The binder, an antibody Fv made of a heavy-chain and a light-chain variable domain, covers a patch of strands and loops where greasy side chains lie beside acidic ones. The target is the FimD/PapC C-terminal domain-containing protein from Gammaproteobacteria; proteins of this family are outer-membrane ushers that help assemble pili. A structure prediction model produces both the complexes and the binding outcomes described here, so nothing below is a laboratory measurement.

Target sequence: MLAASITLIDAQHQELPLGSQVRHEQSGALAVVGWDGLVYLENLAAHNTLQVSVGDGQTCQATFELDTTQAQVPLIGPLVCQ

Starting design, heavy chain then light chain: VH: QVQLKESGPDLVQPSQTLSLTCTVSGFSFTDSASHWVRQPPGKGLEWVGTLRYEDKKTYNSALKSRLSISRDTSKNQVFLKLSSLETEDTAMYYCTRDSVRDHVFNAMQYWGQGTSVTVSS VL: DIQMTQTTSSLSASLGDRVTFSCRASQDIRYFLNWYQQKPDGTVKLLIFYADTLASGVPSRFSGSGSGTDYSLTIANLEQEDFATYFCQQGYSKLLTFGSGTKLEIK

Here is the predicted structure of the unmutated complex.
């Protein structure tokens, strides 16, 4: 099982709103944007897509690769959600 | 497993500076926040301040002018300095940390046992 | 600063009871509400984070609920080890604040 903390920012390089909803496309896992733009997710894959709902019907996407051999939970990012 | 241990003087005088050290084991500093929380005798928990990744700091508004929180990652230590001490600063002082997961929520997963500080002439 | 109010300073209950602790925030904190247990010896343990998520190793008899400004912690089937003081804490603001605590005493 793979996990990571991910830092998300918007196209203006601002932290996403606290409480923005995050869906991991590959697993269906759900999370929320917390402090410092951080999202924590488990059940990740080598290739990952995050679908983010920032409110008011606005959405964005971010993608990242994950090393499947890691021993510790990595910090990924900042990733631009667009 | 993560362990936290507070150390420092147990008796200090008014107007002096309190210096406390939190020694952290089993944990990387780069991904988590460290907090200081205090509890005056017979009272509730009071947040003192937070040190976040990239050395971002937030301090309790009432203490901000007298407070400094810093770290030495090479020694896995977090420091609290509180200047111009008053008798009202007498309290049990805890260092705490979030886990990677609860950092998102500013939740404090790991707590030290606390160290008692008395500010008295 | 966001103020956290626990209006009840102490509760009395018997073993096996169900008790509920209340916590109110001075503004909407969007589920960023955490609960802690402090034993009489001063040790502190995280119970619930993000309003209703159980922390690792915490028994399922503990649960959290609430939204907006009003949050609750419930303990079902009270056990001897549950007699302690319970604090809420908001994590929504950079300036963290605790409630004043509610002490659970054996009746």
């Amino acid at each position: 099982m793979l996990a990571a903390s991910i830092t998300l920012i918007d196209a203006q390089h601002q932290e996403l709103p606290l409480g923005s909803q995050v869906r991991h496309e590959q697993s269906g896992a759900l999370a929320v944007v917390g402090w410092d733009g951080l999202v924590y997710l488990e059940n990740l894959a080598a290739h990952n897509t995050l679908q983010v709902s920032v409110g008011d019907g606005q959405t964005c996407q971010a993608t990242f690769e994950l090393d499947t051999t890691q021993a510790q939970v990595p910090l990924i990012g900042p990733l631009v959600c667009q | 497993q993560v362990q936290l241990k507070e150390s420092g003087p147990d008796l200090v005088q008014p107007s002096q500076t309190l210096s406390l050290t939190c020694t952290v084991s089993g944990f990387s500093f780069t991904d988590s926040a460290s907090h200081w929380v205090r509890q005056p005798p017979g009272k509730g928990l009071e947040w003192v301040g937070t040190l976040r990744y990239e050395d971002k700091k937030t301090y309790n508004s009432a203490l901000k002018s007298r407070l400094s929180i810093s770290r030495d990652t090479s020694k896995n230590q977090v420091f609290l300095k509180l200047s111009s001490l008053e008798t009202e600063d007498t309290a049990m002082y805890y260092c705490t940390r979030d886990s990677v997961r609860d950092h998102v929520f500013n939740a404090m997963q790991y707590w030290g046992q606390g160290t008692s500080v008395t500010v008295s002439s | 600063d966001i103020q956290m109010t626990q209006t009840t300073s102490s509760l009395s209950a018997s073993l096996g009871d169900r008790v509920t602790f209340s916590c109110r925030a001075s503004q909407d904190i969007r589920y960023f509400l955490n609960w802690y247990q402090q034993k009489p010896d001063g040790t502190v343990k995280l119970l619930i984070f993000y309003a209703d998520t159980l922390a690792s190793g915490v028994p399922s008899r503990f649960s959290g609920s609430g939204s907006g400004t009003d949050y609750s912690l419930t303990i079902a089937n009270l056990e001897q080890e549950d007699f302690a003081t319970y604090f809420c804490q908001q994590g929504y603001s950079k300036l963290l604040t605790f409630g004043s605590g509610t002490k659970l005493e054996i009746k």

Residue numbers simply count along each chain, so they differ from standard antibody numbering.

At the centre of the patch is target Trp35, with the acidic Asp36 next to it. Leu18, Gly19 and Val32 form a nonpolar area to one side, and Leu38 and Tyr40 extend the surface along a strand. In the starting model, heavy-chain Arg52 forms a salt bridge with Asp36, while the third heavy-chain loop lies along the strands: Val100 and Arg101 rest on Tyr40, His103 on Leu38, and Phe105 on Val32. Val104 pairs backbone to backbone with Trp35. The light chain places Phe32 and Tyr92 on Leu18, Tyr50 on Val32, and Lys94 on Trp35. This design is the first template. Each mutant is compared with the current template and replaces it only if predicted to be better.

Mutant 1: light-chain Tyr92Val + Ser93Leu

Both substitutions sit in the third light-chain loop. In the template, Tyr92 packs against target Leu18, while Ser93 only grazes Trp35. If the pair is applied to the binder, predicted binding will stay flat, and the template is kept. Val92 now makes slight contact with Leu18 and Trp35, and Leu93 still just grazes Trp35. Valine is smaller than tyrosine but nonpolar, which probably lets it remain acceptable beside leucine.

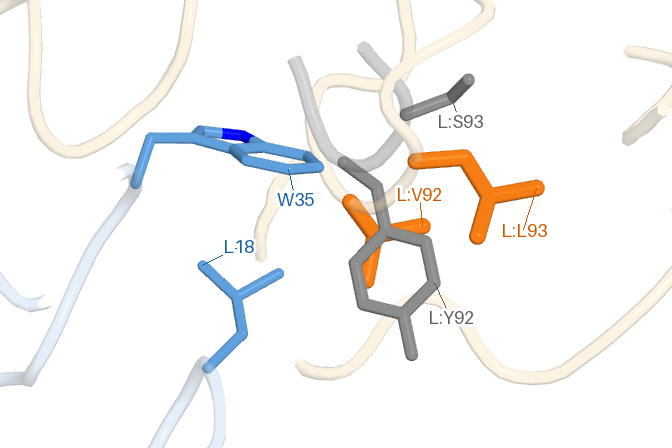
Light-chain Tyr92Val + Ser93Leu near target Leu18 and Trp35, with old side chains in gray, new ones in orange and target residues in blue. Each close-up shows one of several predicted models, with close polar atoms joined by dashes; some don't hold up in repeat predictions, and the text doesn't count them.

Mutant 2: heavy-chain Arg52Trp + light-chain Lys94Ile

Arg52, in the second heavy-chain loop, holds the salt bridge to target Asp36. Lys94, in the third light-chain loop, lies against Trp35. Arg52Trp + Lys94Ile vs. the template, in predicted binding: a large advantage to the template, which stays. The model gives no dependable placement for the mutant, so there are no new contacts to read. A likely reason is that both positions lose a positive charge on a patch containing an acidic residue, though the pair cannot show which loss matters more.

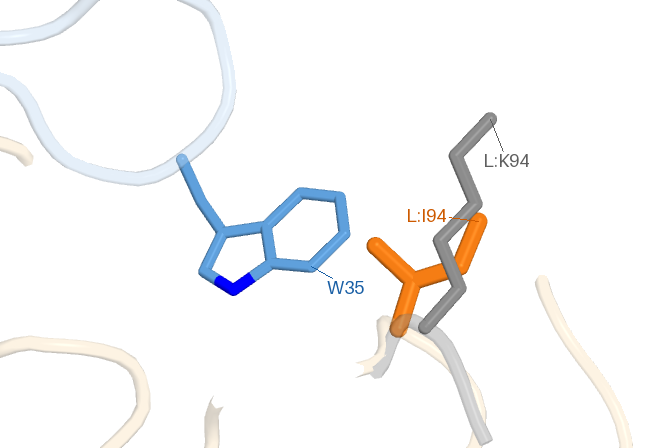
Light-chain Lys94Ile laid onto the template's pose, beside target Trp35.

Mutant 3: light-chain Phe32Tyr + Tyr50Leu

Phe32, in the first light-chain loop, packs on target Leu18; Tyr50, in the second, packs on Val32. The pair probably impairs binding, according to the model, and the template carries on. No trustworthy pose emerges for either new side chain. Tyrosine brings a polar hydroxyl to a nonpolar area, and leucine gives up an aromatic ring; either change could contribute.

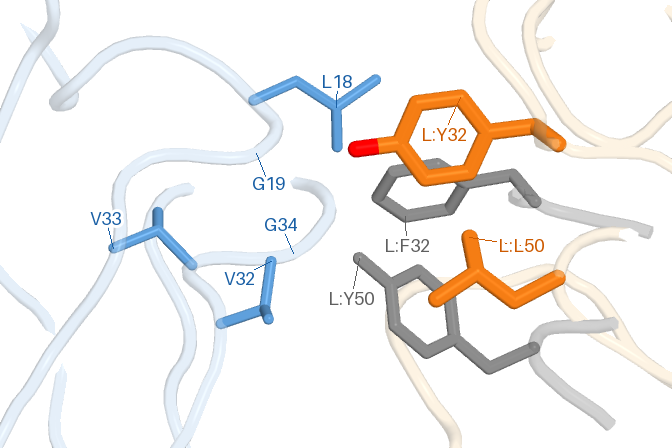
Light-chain Phe32Tyr + Tyr50Leu near target Leu18, Gly19, Val32, Val33 and Gly34.

Mutant 4: heavy-chain His103Asn + light-chain Phe32Leu

His103, in the third heavy-chain loop, rests on target Leu38, and light-chain Phe32 again covers Leu18. If both substitutions are made, predicted binding will go down, so the template is unchanged. The mutant's interface is too uncertain to interpret. Both substitutions replace a ring with a smaller side chain, which plausibly leaves less surface to cover the two leucines.

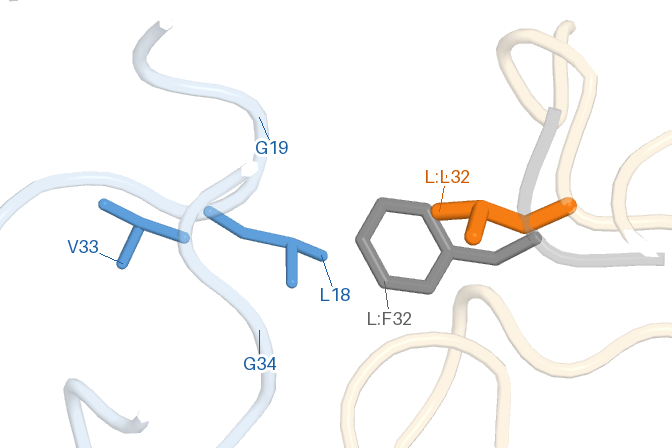
Light-chain Phe32Leu near target Leu18, Gly19, Val33 and Gly34.

Mutant 5: heavy-chain His103Glu + light-chain Tyr50Ile

The same histidine on target Leu38 is now exchanged for an acid, and Tyr50, which packs on Val32, becomes a branched aliphatic residue. His103Glu + Tyr50Ile vs. the template, in predicted binding: advantage to the template, which remains in place. Again the model cannot settle on a binding arrangement. A charged glutamate is probably a poor neighbour for leucine, while isoleucine lacks tyrosine's ring; their shares cannot be separated.

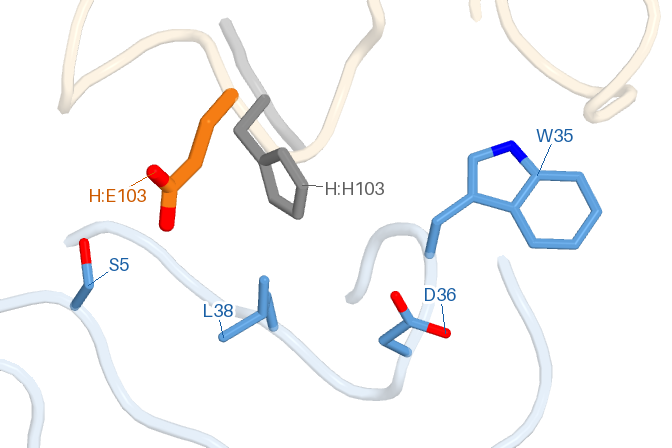
Heavy-chain His103Glu near target Ser5, Trp35, Asp36 and Leu38.

Mutant 6: heavy-chain Arg52Gln + light-chain Tyr92Phe

Arg52 bridges target Asp36, and Tyr92 packs on Leu18. This pair probably makes no difference to binding, in the model's estimate, and the template is retained. Gln52 keeps only a light touch on Asp36, whereas Phe92 still packs on Leu18. Phenylalanine retains the aromatic ring, so the tyrosine hydroxyl seems dispensable here. The contacts do not explain why the weakened link to Asp36 costs so little.

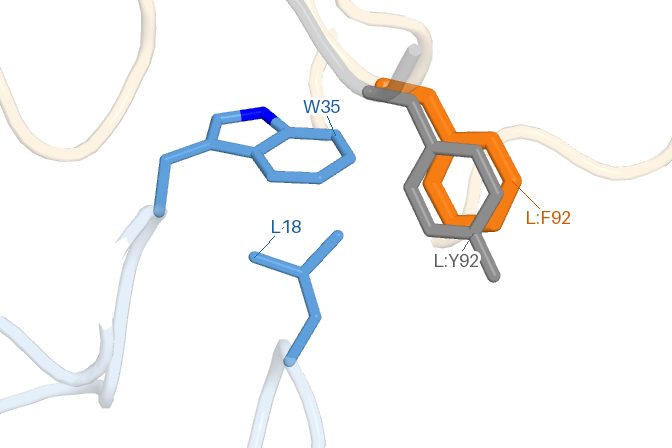
Light-chain Tyr92Phe near target Leu18 and Trp35.

Mutant 7: heavy-chain Val100Ala + light-chain Lys94Tyr

Val100, early in the third heavy-chain loop, packs on target Tyr40. Lys94 lies on Trp35. If the two substitutions are applied, predicted binding will go down, and the template stays. There is no well-defined pose from which to read new contacts. Alanine is smaller than valine and tyrosine removes the lysine's positive charge, so both are reasonable suspects.

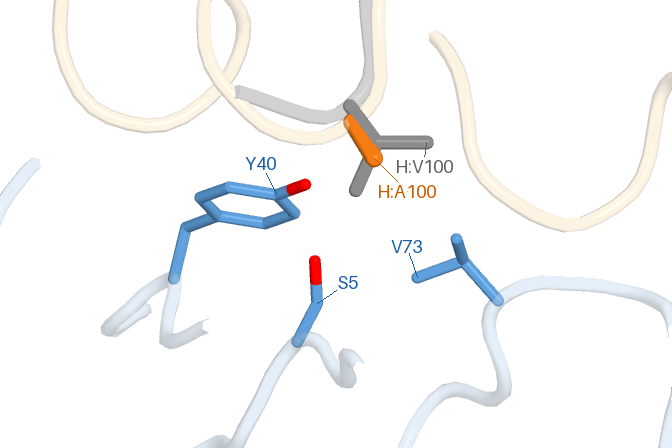
Heavy-chain Val100Ala near target Ser5, Tyr40 and Val73.

Mutant 8: heavy-chain Arg52Lys + Phe105Ile

Arg52 forms its salt bridge with target Asp36, and Phe105, in the third heavy-chain loop, packs on Val32. Arg52Lys + Phe105Ile vs. the template, in predicted binding: advantage to the template, which is not replaced. The model is unsure how this mutant sits. Lysine preserves the positive charge, so loss of charge cannot be the reason; isoleucine's missing aromatic ring may be, but the pair leaves that open.

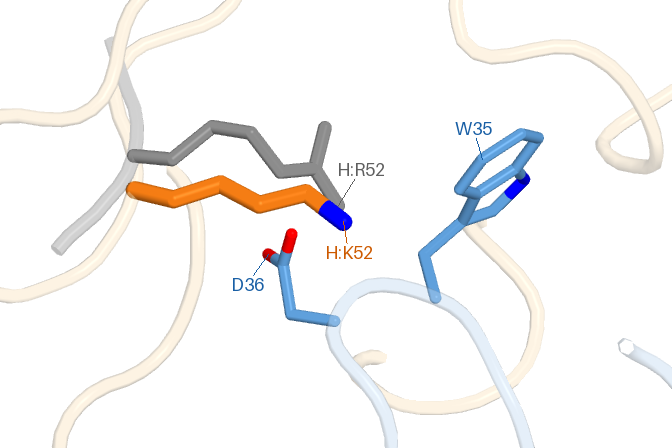
Heavy-chain Arg52Lys near target Trp35 and Asp36.

Mutant 9: heavy-chain Arg52Gln + light-chain Phe32Trp

The template's Arg52 again pairs with target Asp36, and Phe32 covers Leu18. The pair probably makes no difference to binding, as modelled, so the template does not change. Gln52 now packs on Trp35 rather than bridging Asp36. Trp32 reaches Leu18, Gly19 and Val32, a broader contact that fits its larger aromatic side chain. One change may offset the other, but this result cannot confirm it.

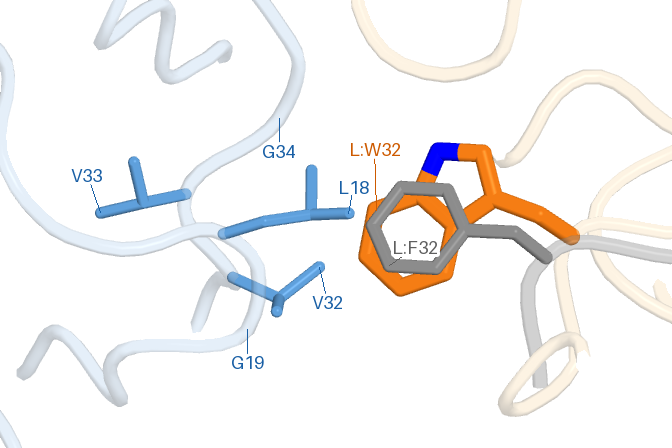
Light-chain Phe32Trp near target Leu18, Gly19, Val32, Val33 and Gly34.

Mutant 10: heavy-chain Tyr53Leu + Asn106Gln

Tyr53, beside Arg52 in the second heavy-chain loop, has no steady contact with the target. Asn106, late in the third loop, only skims target Trp35. If both substitutions are made, predicted binding will go up, and this mutant becomes the new template. Leu53 packs on Asp36, Gln106 packs on Trp35, and heavy-chain Lys56 gains a salt bridge with Glu15. Glutamine's longer side chain may help it cover the tryptophan, but the gain belongs to the pair.

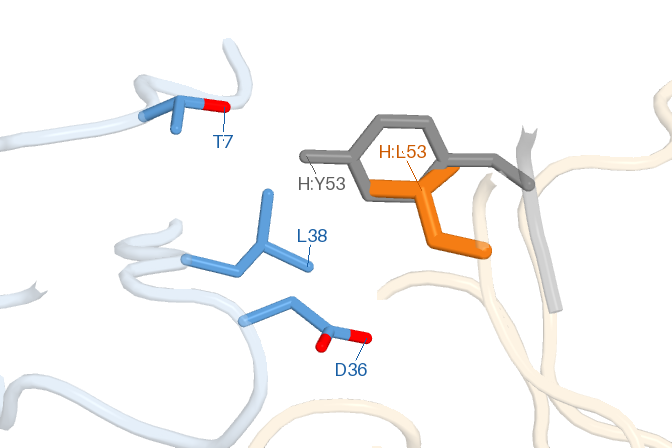
Heavy-chain Tyr53Leu near target Thr7, Asp36 and Leu38.

Mutant 11: light-chain Arg30Leu + Lys94Arg

In the new template, Arg30, in the first light-chain loop, lightly touches target Leu18 and Gly19, and Lys94 packs on Trp35. Arg30Leu + Lys94Arg vs. the template, in predicted binding: a tie, so the template holds. Leu30 makes no lasting contact, while Arg94 still packs on Trp35. Elsewhere, heavy-chain Lys56 loses its salt bridge with Asp36. Arginine keeps lysine's positive charge, which probably makes it a close substitute.

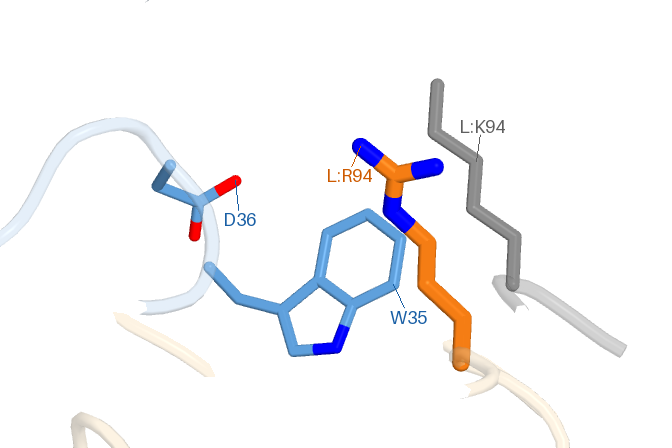
Light-chain Lys94Arg near target Trp35 and Asp36.

Mutant 12: heavy-chain Arg52Asp + light-chain Arg30Asp

Arg52 is the salt-bridge partner of target Asp36, and Arg30 brushes Leu18 and Gly19. Both basic residues become acidic. The pair probably impairs binding, and by a large predicted margin; the template is kept. No convincing pose remains. Like charges repel, so an aspartate at heavy-chain position 52 is likely to be unwelcome near Asp36, although the light-chain substitution may add to the loss.

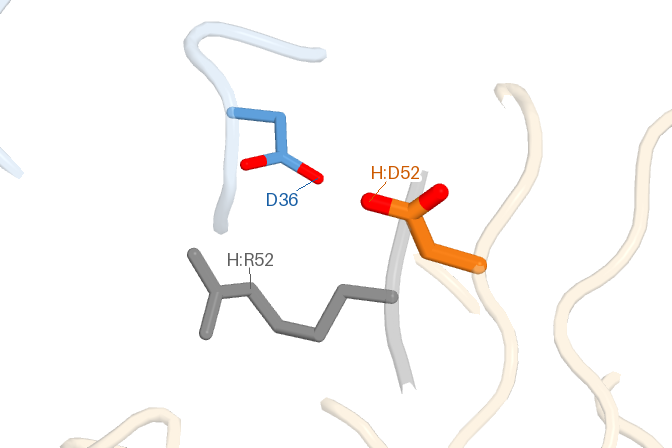
Heavy-chain Arg52Asp near target Asp36.

Mutant 13: heavy-chain Asp31Glu + Phe105Tyr

Asp31, in the first heavy-chain loop, just reaches target Leu75, and in this template Phe105 touches Val32 only lightly. If the pair is applied, predicted binding will stay flat, and the template continues. Glu31 packs on Leu75 and Tyr105 packs on Val32, but Lys56 loses its salt bridge with Asp36. Tyrosine keeps the aromatic ring at position 105, which may be why it is tolerated. The added packing and the lost bridge could cancel out.

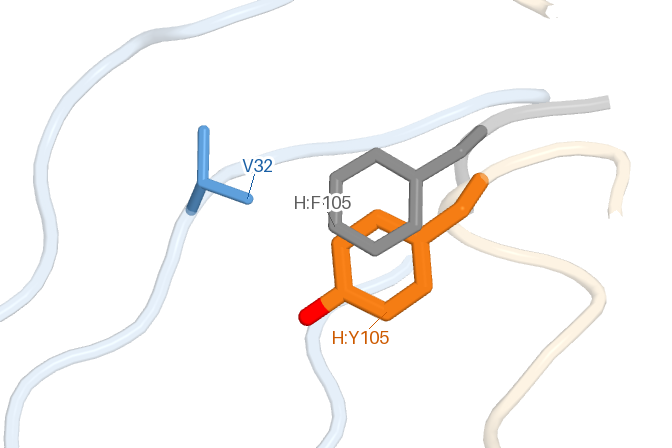
Heavy-chain Phe105Tyr near target Val32.

Mutant 14: heavy-chain Lys56Pro + light-chain Tyr50Phe

Lys56, in the second heavy-chain loop, forms salt bridges with target Glu15 and Asp36. Tyr50 packs on Val32. Lys56Pro + Tyr50Phe vs. the template, in predicted binding: a large advantage to the template, which stays. The model offers no reliable view of the altered interface. Proline has no charge with which to pair with the two acids, a likely source of trouble, though the part played by Tyr50Phe remains unknown.

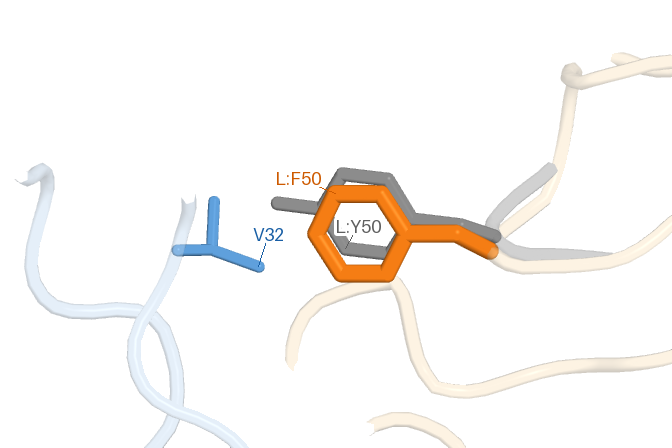
Light-chain Tyr50Phe near target Val32.

Mutant 15: heavy-chain Arg52Asn + light-chain Ser93Ala

Arg52 bridges target Asp36, while Ser93 barely meets Trp35. This pair probably impairs binding, the model suggests, and the template is not replaced. Asn52 makes a hydrogen bond to Asp36, and Ala93 still only grazes Trp35. Light-chain Phe32 gains packing on Gly34, but Lys56 loses its salt bridge with Asp36. Uncharged asparagine cannot replace arginine's salt bridge, which may account for part of the drop.

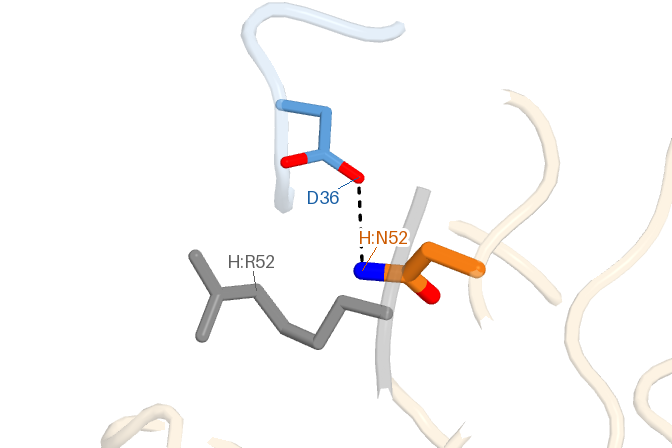
Heavy-chain Arg52Asn near target Asp36.

Mutant 16: light-chain Phe32Leu + Ser93Lys

Phe32 packs on target Leu18 and Gly19 in this template, and Ser93 has its usual faint contact with Trp35. If the substitutions are applied, predicted binding will go down, and the template survives. Leu32 finds no stable partner, and Lys93 merely grazes Trp35. Heavy-chain Asp31 gains a hydrogen bond to Ser5, but Val104 loses its backbone pairing with Trp35 and light-chain Tyr50 comes away from Val32. Leucine's lack of an aromatic ring is a plausible cause.

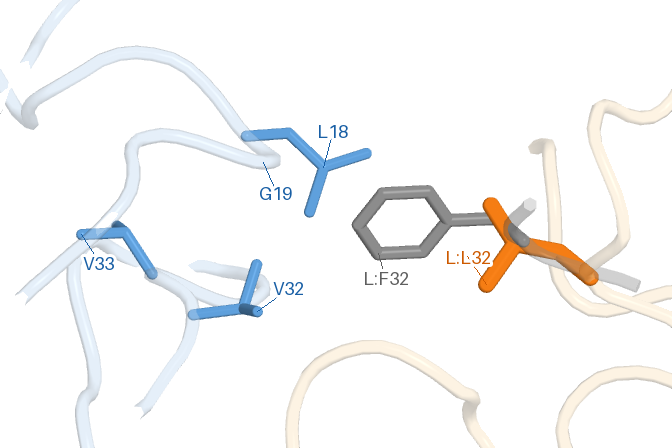
Light-chain Phe32Leu near target Leu18, Gly19, Val32 and Val33.

Mutant 17: heavy-chain Asp31Val + light-chain Phe32Trp

Asp31 just touches target Leu75, and Phe32 packs on Leu18 and Gly19. Asp31Val + Phe32Trp vs. the template, in predicted binding: advantage to the mutant, which becomes the new template. Val31 packs on Ser5 and Leu75, and Trp32 spans Leu18, Gly19 and Val32. Light-chain Arg30 gains a side-chain hydrogen bond to the backbone of Leu18, although Val104 loses its backbone pairing with Trp35. Both new side chains are nonpolar and suit this greasy surface, but the gain cannot be divided between them.

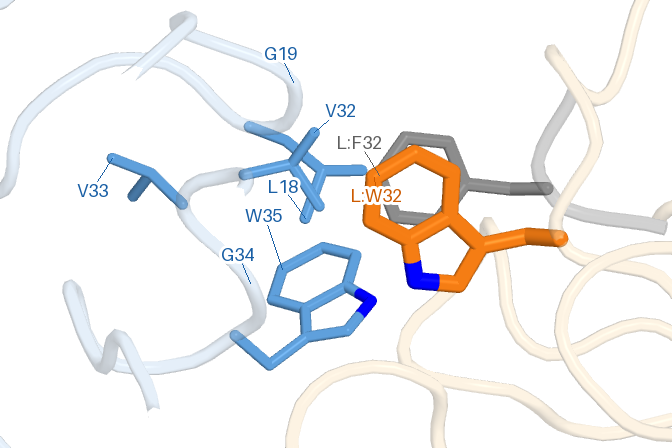
Light-chain Phe32Trp near target Leu18, Gly19, Val32, Val33, Gly34 and Trp35.

Mutant 18: heavy-chain Arg101Glu + light-chain Ser93Gly

Arg101, in the third heavy-chain loop, packs on target Tyr40, and Ser93 skims Trp35. The pair probably improves binding, by the model's reckoning, and the mutant becomes the template. Glu101 still packs on Tyr40 and Gly93 still skims Trp35. Heavy-chain Phe29 now packs on Tyr40 and Val73, and Leu53 on Asp36. In exchange, His103 leaves Leu38, Val104 leaves Gly34 and Phe105 leaves Val32. These mixed shifts do not clearly explain the gain.

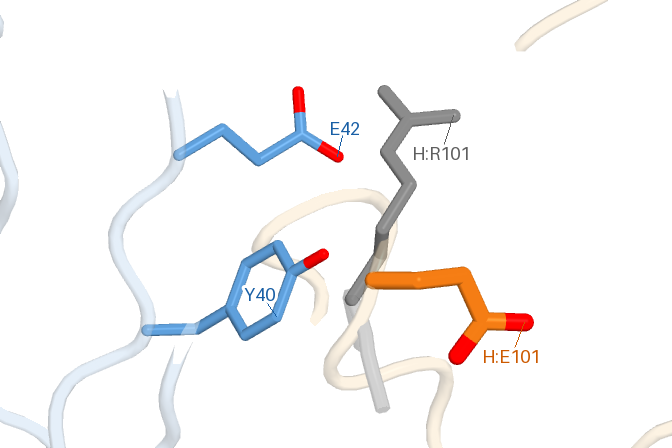
Heavy-chain Arg101Glu near target Tyr40 and Glu42.

The final design

Mutant 18 is the best design overall, with predicted binding far better than that of the starting design. It carries heavy-chain Asp31Val, Tyr53Leu, Arg101Glu and Asn106Gln, together with light-chain Phe32Trp and Ser93Gly.

Final design, heavy chain then light chain: VH: QVQLKESGPDLVQPSQTLSLTCTVSGFSFTVSASHWVRQPPGKGLEWVGTLRLEDKKTYNSALKSRLSISRDTSKNQVFLKLSSLETEDTAMYYCTRDSVEDHVFQAMQYWGQGTSVTVSS VL: DIQMTQTTSSLSASLGDRVTFSCRASQDIRYWLNWYQQKPDGTVKLLIFYADTLASGVPSRFSGSGSGTDYSLTIANLEQEDFATYFCQQGYGKLLTFGSGTKLEIK

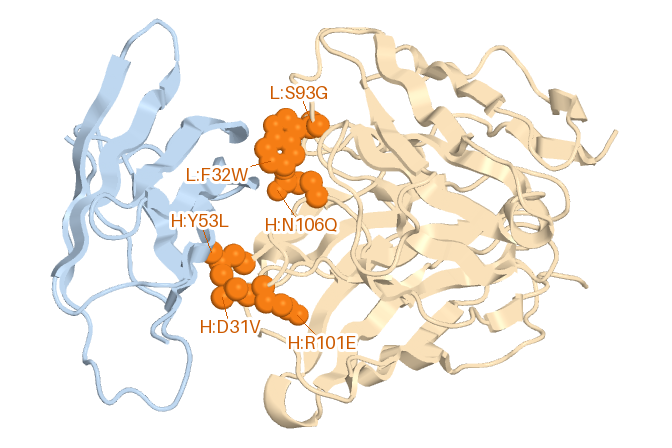
The whole final complex, with the target in pale blue, the binder in pale orange, and the side chains that differ from the start as orange spheres.

What this target wants from a binder

The predictions favor a basic second heavy-chain loop facing target Asp36 and Glu15. Arginine is the safest choice at position 52: glutamine ties in two pairs, while lysine, asparagine, tryptophan and aspartate all appear in losing ones, the last two with large losses. Lysine at 56 can bridge both acids, and its replacement by proline belongs to another large loss. Its bridge to Asp36 alone is not decisive, since two tied mutants lose it.

On the light chain, position 32 wants a large, nonpolar aromatic residue over Leu18, Gly19 and Val32. Tryptophan appears in a tie and a gain, whereas tyrosine and leucine appear only in losses. Tyrosine looks best kept at 50, because leucine, isoleucine and phenylalanine all occur in losing pairs. Position 94 favors a basic residue against Trp35. Position 92 is more forgiving, with valine and phenylalanine both found in ties.

In the third heavy-chain loop, the evidence favors keeping Val100 and His103 and an aromatic residue at 105. Leucine at 53, glutamine at 106 and valine at 31 each arrive in improving pairs, so their separate worth is unproven. The same doubt covers glutamate at 101 and glycine at light-chain position 93.

The main things to avoid are acidic residues facing Asp36, small or polar replacements where an aromatic ring covers the nonpolar area, and the loss of positive charge at light-chain position 94.